Binding an anti-sigma factor antagonist from Eubacterium

The target is a Eubacterium anti-sigma factor antagonist: MKMEQRKKDDTVTLLLEGKLDTLSATELKEVIDDCVKNDTVSLVLDCEALTYISSAGLRTLLTAHKKMQAQKGGLRVIHCNKTVLSVFKMTGFDKILKLD

The starting antibody Fv, with heavy (HC) and light (LC) chains each numbered sequentially: VH: EVQLVESGGGLVQPGGSLRLSCAASGFTLDDYWIHWVRKAPGKGLEWVARIFTEVGLIRYADSVKGRFTISADTSKNTAYLQMNSLRAEDTAVYYCSRQYVFEGPGFDYWGQGTLVTVSS VL: DIQMTQSPSSLSASVGDRVTITCRASQDVGKYLAWYQEKPGKAPKLLIYSSNTLQSGVPSRFSGSRSGTDFTLTISSLQPEDFATYYCQQYLDSPITFGQGTKVEIK

This is the structural model for those sequences.
């Protein structure tokens, strides 16, 4: 999975390309831990080029959601395709994540 | 070994209340939906409610919304169904079951069920 | 709400027969469909999930398939222990919904 990082003010955006599988979920967690600082208010995951999300990927998103909540910020997940949106619907994560 | 054990069923008058328990062993509730599913006499399976405790997600069937409350106590590894304003049509065997949240499996383990009878 | 329509409501079959039960969803549920077996006085048992994935410990004579919103449970060679009621279930969206059931009886 390819990731592009953008930072502007208190917002960090990660552009995700490919599959969020077991290996790339670990990579995503490391990138989030490295780029999200205590003063980050918004974390945005841009999923326009994301084709698949695994159970490990979902767990990483839950962890990121909790991290942002703990520092009184927010996590947004944007531009998901129908396949990824169905996974969020089936798991109920569409009710806890901000999906735009 | 994974087990779910329901308790708290019984005979109650219309308008009454009961609290069902679903005690889990062999796994922790953390990563699972806990569902309540009921089977009324002569009828099929009806999904009632579910809870995912880690983030407080709760859903109800329309037939029980406002009357039933699902909850869980992770320290006791137990889910509950508080049933208020009971009606004759709530008479059923109530099962609890689990479903892993992070993958799309079915409901792989079920309790033996507990009978609720609502009768005047 | 997503309605699940099973066909037939009941059937009679002999040991060794091939049995087919169908289930239609009123809306697209993707692959998120399961099949359960229920016997009198016992809890439902998961047979198939994700349309065609066999649950661990379930005999290989059970199989599932999907064509759009139409789903099929097949028992390739019916055994004495397979006389039961079978339910399909969609689990894409709440409320989770079951078909009305198909009773498989001995002929």

Every structure and outcome here is a computed prediction, not a laboratory measurement.

HC E103, in CDR-H3, rests against target S55. Is the E103D mutant predicted to hold on as well as the starting design? Yes, about as well. The shorter aspartate only grazes S55, suggesting that this contact matters little. The starting design remains the incumbent, the best so far.

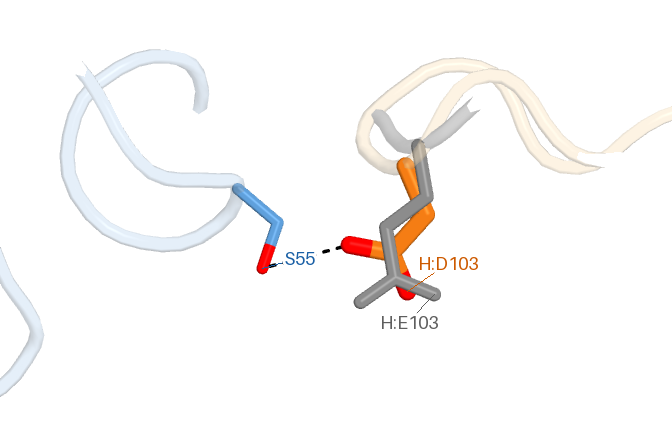
HC E103D beside target S55, with the old side chain gray, the new one orange and the target blue. In every panel, a dashed line is a polar contact in that particular model; a bond that most other predictions lack is treated as absent in the text.

LC L92, in CDR-L3, lies against target S86, K89 and M90. Is L92V expected to enhance or reduce affinity? It is expected to reduce it. Valine only brushes all three, probably because it is too short to reach across this helix face. Leucine stays.

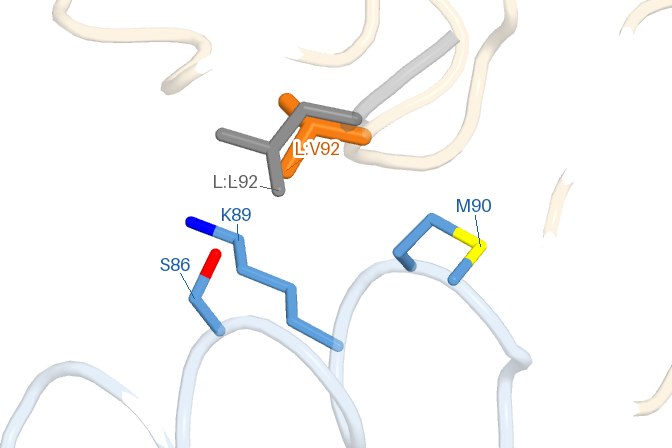
LC L92V with target S86, K89 and M90.

Does LC L92Y, putting a ring against those same three residues, enhance predicted binding? No, it is essentially unaltered. Tyrosine keeps S86 and K89 but loses M90, while HC L57 leaves target G92. Reaching the first two may be enough. The swap is not kept.

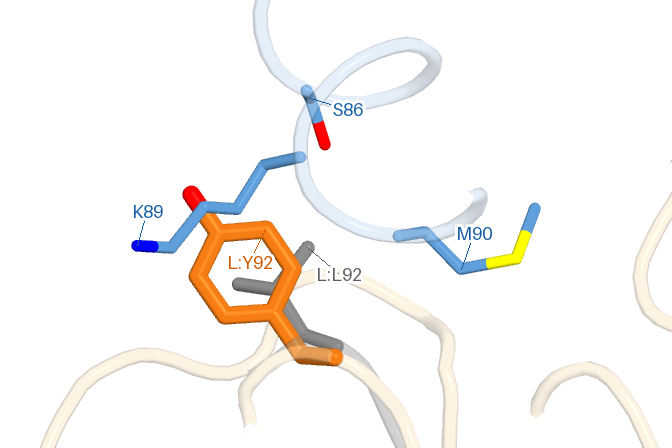
LC L92Y with target S86, K89 and M90.

LC Y32, in CDR-L1, sits against target M90. Is Y32F worth making? Not for binding, as no change is expected. Phenylalanine retains M90 and adds target S86, so the ring seems to matter more than the hydroxyl. The incumbent stands.

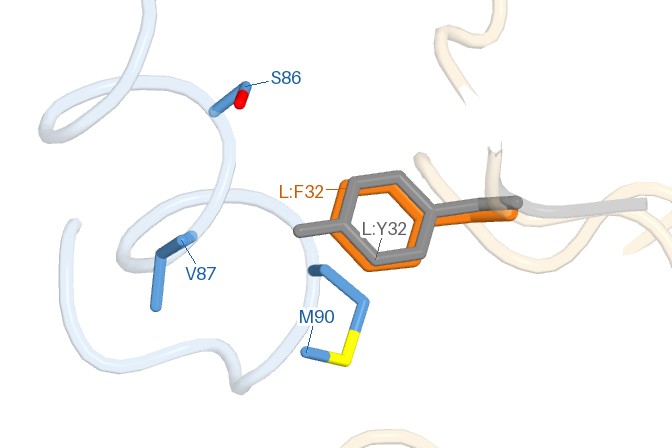
LC Y32F with target S86, V87 and M90.

LC Y32 and Y91, the latter in CDR-L3, both touch target M90. With Y32R and Y91F together, does the modelled grip hold? No, it is far weaker, and the mutant cannot be placed reliably. Arginine may be a poor neighbor for hydrophobic methionine, but the two swaps cannot be judged separately. Both are dropped.

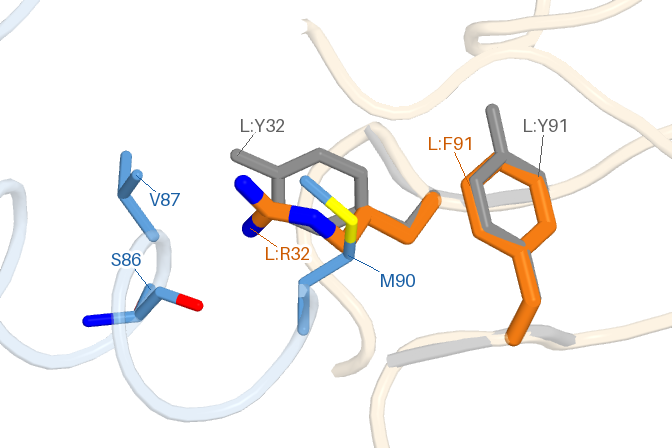
LC Y32R and Y91F, laid onto the earlier pose, with target S86, V87 and M90.

HC R59, in CDR-H2, lies against target K95 despite their like charges, and HC Y100, in CDR-H3, hydrogen-bonds to target R59. What are HC R59K and Y100W expected to do to affinity? They are expected to reduce it sharply. Lysine keeps the nearby positive charge without the packing, and tryptophan loses the hydrogen bond. Either loss could be responsible, and neither swap stays.

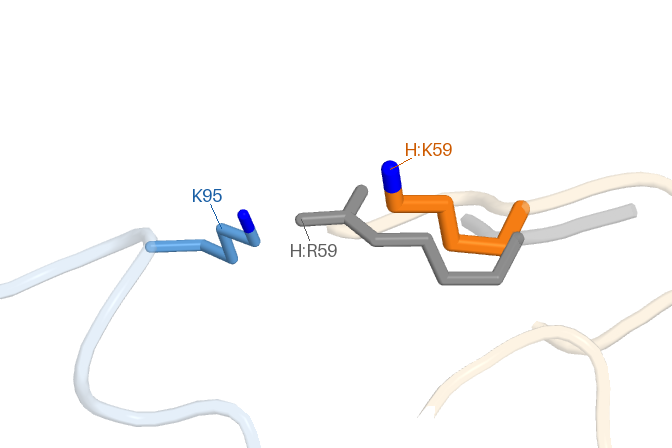
HC R59K with target K95.

HC L57, in CDR-H2, covers target G92, K95 and I96. Does L57P enhance binding? No, predicted binding is greatly diminished, and no dependable pose emerges. Proline lacks leucine's reach and constrains the backbone, which may distort the loop. The incumbent holds.

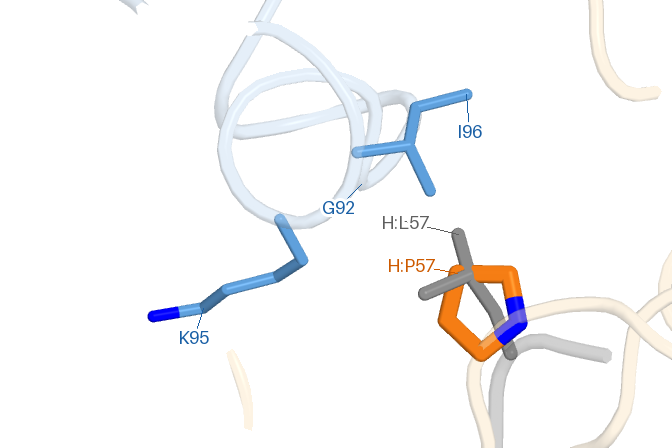
HC L57P, laid onto the earlier pose, with target G92, K95 and I96.

LC G30, in CDR-L1, makes no lasting contact with the target. Is G30F worthwhile? Probably, yes, since a gain is predicted. The ring settles against target S86, and HC V55 picks up target L62, although LC L92 lets go of target M90. Burying new surface where glycine offered no side chain likely explains the gain. This mutant becomes the incumbent.

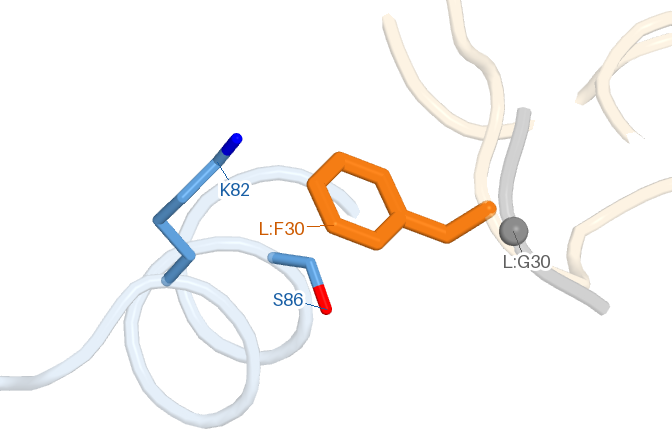
LC G30F with target K82 and S86.

HC F102, in CDR-H3, nestles among target S55, L58, R59, L62 and F93, while LC F30 meets target S86. Is a mutant with HC F102P and LC F30L predicted to hold on as well? No, far less well. Proline retains only S55 and L58, and leucine hardly reaches S86. HC Y100 loses its hydrogen bond and LC L92 its S86 contact, though LC Y32 gains a hydrogen bond to S86. Removing two rings plausibly leaves too little packing, and both swaps are discarded.

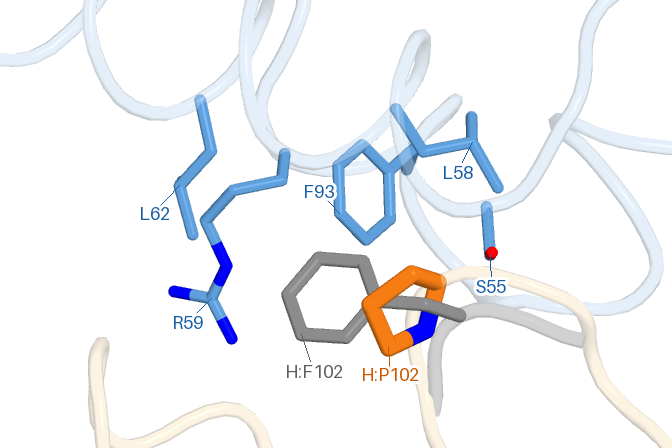
HC F102P with target S55, L58, R59, L62 and F93.

HC V101, in CDR-H3, touches target F93, and LC Y32 touches target S86 and M90. Should V101N with Y32R raise or lower affinity? A steep fall is expected, with no trustworthy pose. Both swaps put polar groups against hydrophobic surface. Y32R has now appeared in two badly weakened mutants, which makes it suspect, though it has not been tested alone. Neither swap is kept.

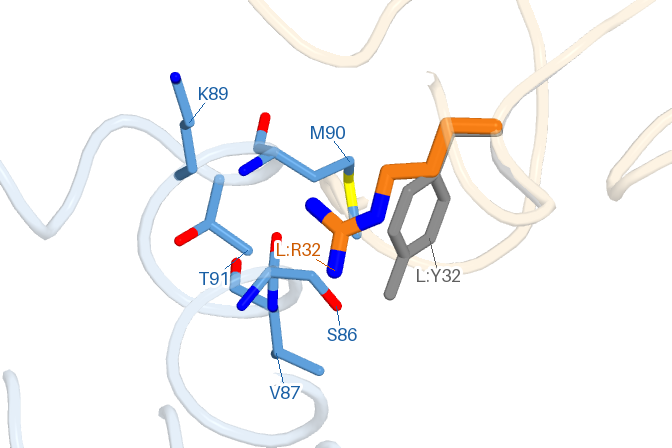
LC Y32R, laid onto the earlier pose, with target S86, V87, K89, M90 and T91.

HC W33, in CDR-H1, leans on target T91, and HC F52, in CDR-H2, on target L62. Do W33H and F52W together enhance predicted binding? Yes, they do. Histidine hydrogen-bonds to the T91 backbone, and the larger W52 spans L62 and target F93. Nearby, HC F102 gains a backbone hydrogen bond to target S55 and HC L57 settles against target K95, while contacts from HC V55 to L62, HC L57 to I96 and HC V101 to F93 are lost. The new hydrogen bonds and broader ring may outweigh those losses, but the credit belongs to the pair. Both swaps enter the incumbent.

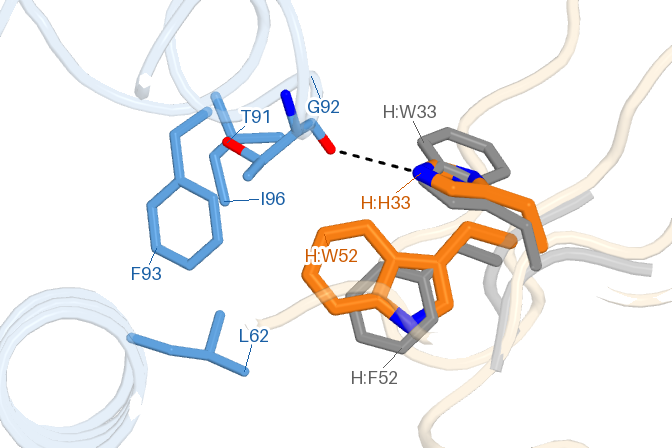
HC F52W and W33H with target L62, T91, G92, F93 and I96.

LC K31, in CDR-L1, has no steady target partner, and LC L92 now touches target S86 and K89. Is K31E with L92Y worth it? Not for binding, where no change is expected. Glutamate finds no partner either, and tyrosine repeats leucine's contacts. HC W52 adds target I96 without evident benefit, and the incumbent stays.

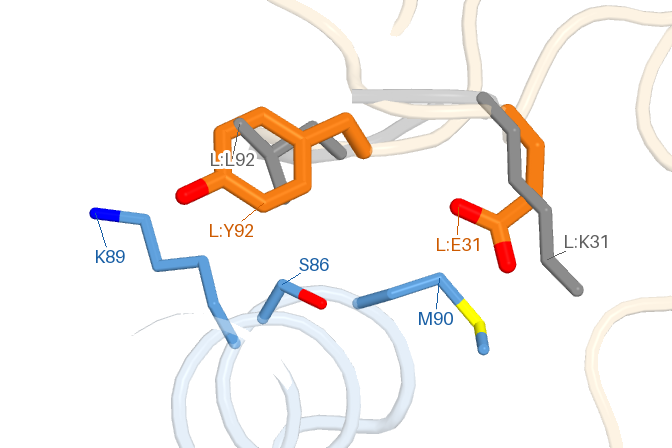
LC L92Y and K31E with target S86, K89 and M90.

HC L29, in CDR-H1, also lacks steady target contact. If L29F accompanies LC L92Y, at the site facing target S86 and K89, does the modelled hold persist? Yes, about as well. F29 stays clear of the target and Y92 keeps both contacts, so the target probably meets much the same surface. Neither is adopted.

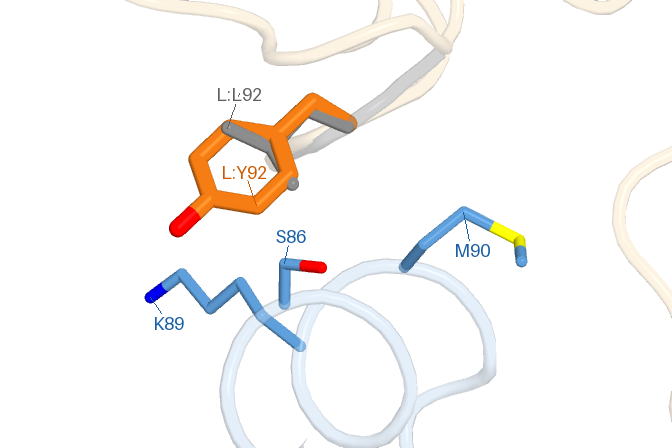
LC L92Y with target S86, K89 and M90.

LC Y32 now hydrogen-bonds to target S86 and lies against S86 and M90. Is Y32F, paired with K31E at the unengaged LC position next door, expected to enhance or reduce affinity? It is expected to do neither. E31 remains unpartnered, and F32 gives up the hydrogen bond but touches target S86, V87 and M90, while HC W52 reaches target I96. Added packing may offset the lost bond. The incumbent is unchanged.

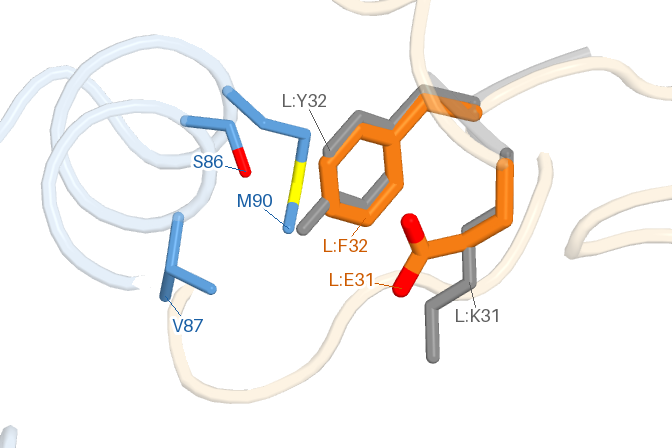
LC Y32F and K31E with target S86, V87 and M90.

Does LC K31E alone, reversing a charge that has no steady target partner, enhance predicted binding? No, it is essentially unaltered. Glutamate makes no lasting contact either, so this charge is probably too remote to matter. Lysine stays.

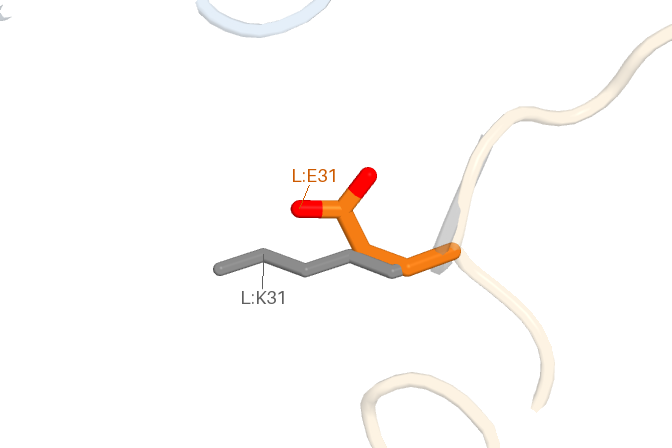
LC K31E, with no target residue near enough to draw.

Is LC L92Y worthwhile by itself in this incumbent, where leucine meets target S86 and K89? Not for binding, with no change expected. Tyrosine keeps both contacts, and HC W52 again gains target I96. Bulk beyond leucine's appears to add nothing, so L92 remains.

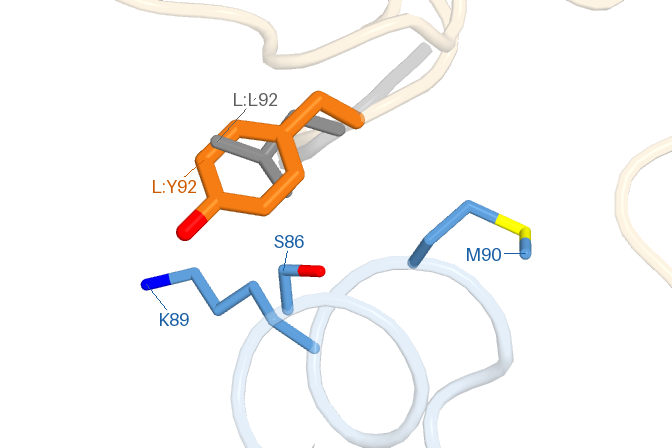
LC L92Y with target S86, K89 and M90.

HC F102 sits among target S55, L58, R59, L62 and F93, its backbone bonded to S55, and LC F30 rests on target S86. Is a mutant with HC F102W and LC F30P predicted to hold on as well? No, far less well. Tryptophan keeps four neighbors but loses S55 and the hydrogen bond, and proline scarcely meets S86, although HC W52 gains target I96. An oversized ring at 102, a missing ring at 30, or both could explain the fall. Neither is kept.

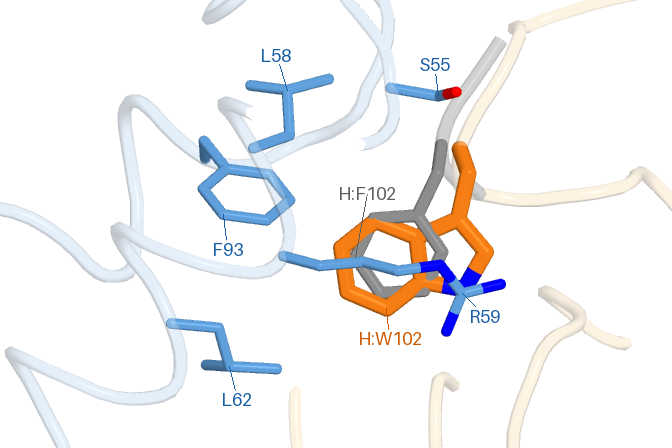
HC F102W with target S55, L58, R59, L62 and F93.

The best design carries LC G30F with HC W33H and F52W, and is predicted to bind far better than the start, with a confidently modelled interface: VH: EVQLVESGGGLVQPGGSLRLSCAASGFTLDDYHIHWVRKAPGKGLEWVARIWTEVGLIRYADSVKGRFTISADTSKNTAYLQMNSLRAEDTAVYYCSRQYVFEGPGFDYWGQGTLVTVSS VL: DIQMTQSPSSLSASVGDRVTITCRASQDVFKYLAWYQEKPGKAPKLLIYSSNTLQSGVPSRFSGSRSGTDFTLTISSLQPEDFATYYCQQYLDSPITFGQGTKVEIK

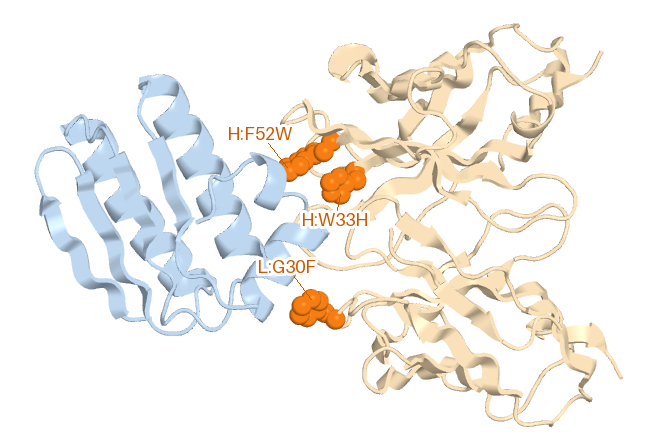
The final complex, with the target pale blue, the binder pale orange and the changed side chains as orange spheres.

The predictions favor aromatic coverage of two largely helical patches on this target. Around target L58, L62 and F93, they favor phenylalanine at HC 102 and tryptophan at HC 52, the latter paired with HC H33 bonding to the target T91 backbone. Along target S86, K89 and M90, they favor phenylalanine at LC 30, tyrosine or phenylalanine at LC 32, and leucine or tyrosine at LC 92, with LC Y91 beside M90. HC L57 covers target G92 and K95, and HC Y100 hydrogen-bonds to target R59. Acidic HC D31, HC E54 and LC D93 form salt bridges with target R59, K66 and K89 respectively, though none was varied.

The predictions argue against proline at HC 57 and valine at LC 92. On the evidence of paired swaps only, they also discourage arginine at LC 32, asparagine at HC 101, replacing either HC F102 or LC F30, and combining HC R59K with Y100W. The swaps tried at HC 29, HC 103 and LC 31 offer no predicted gain.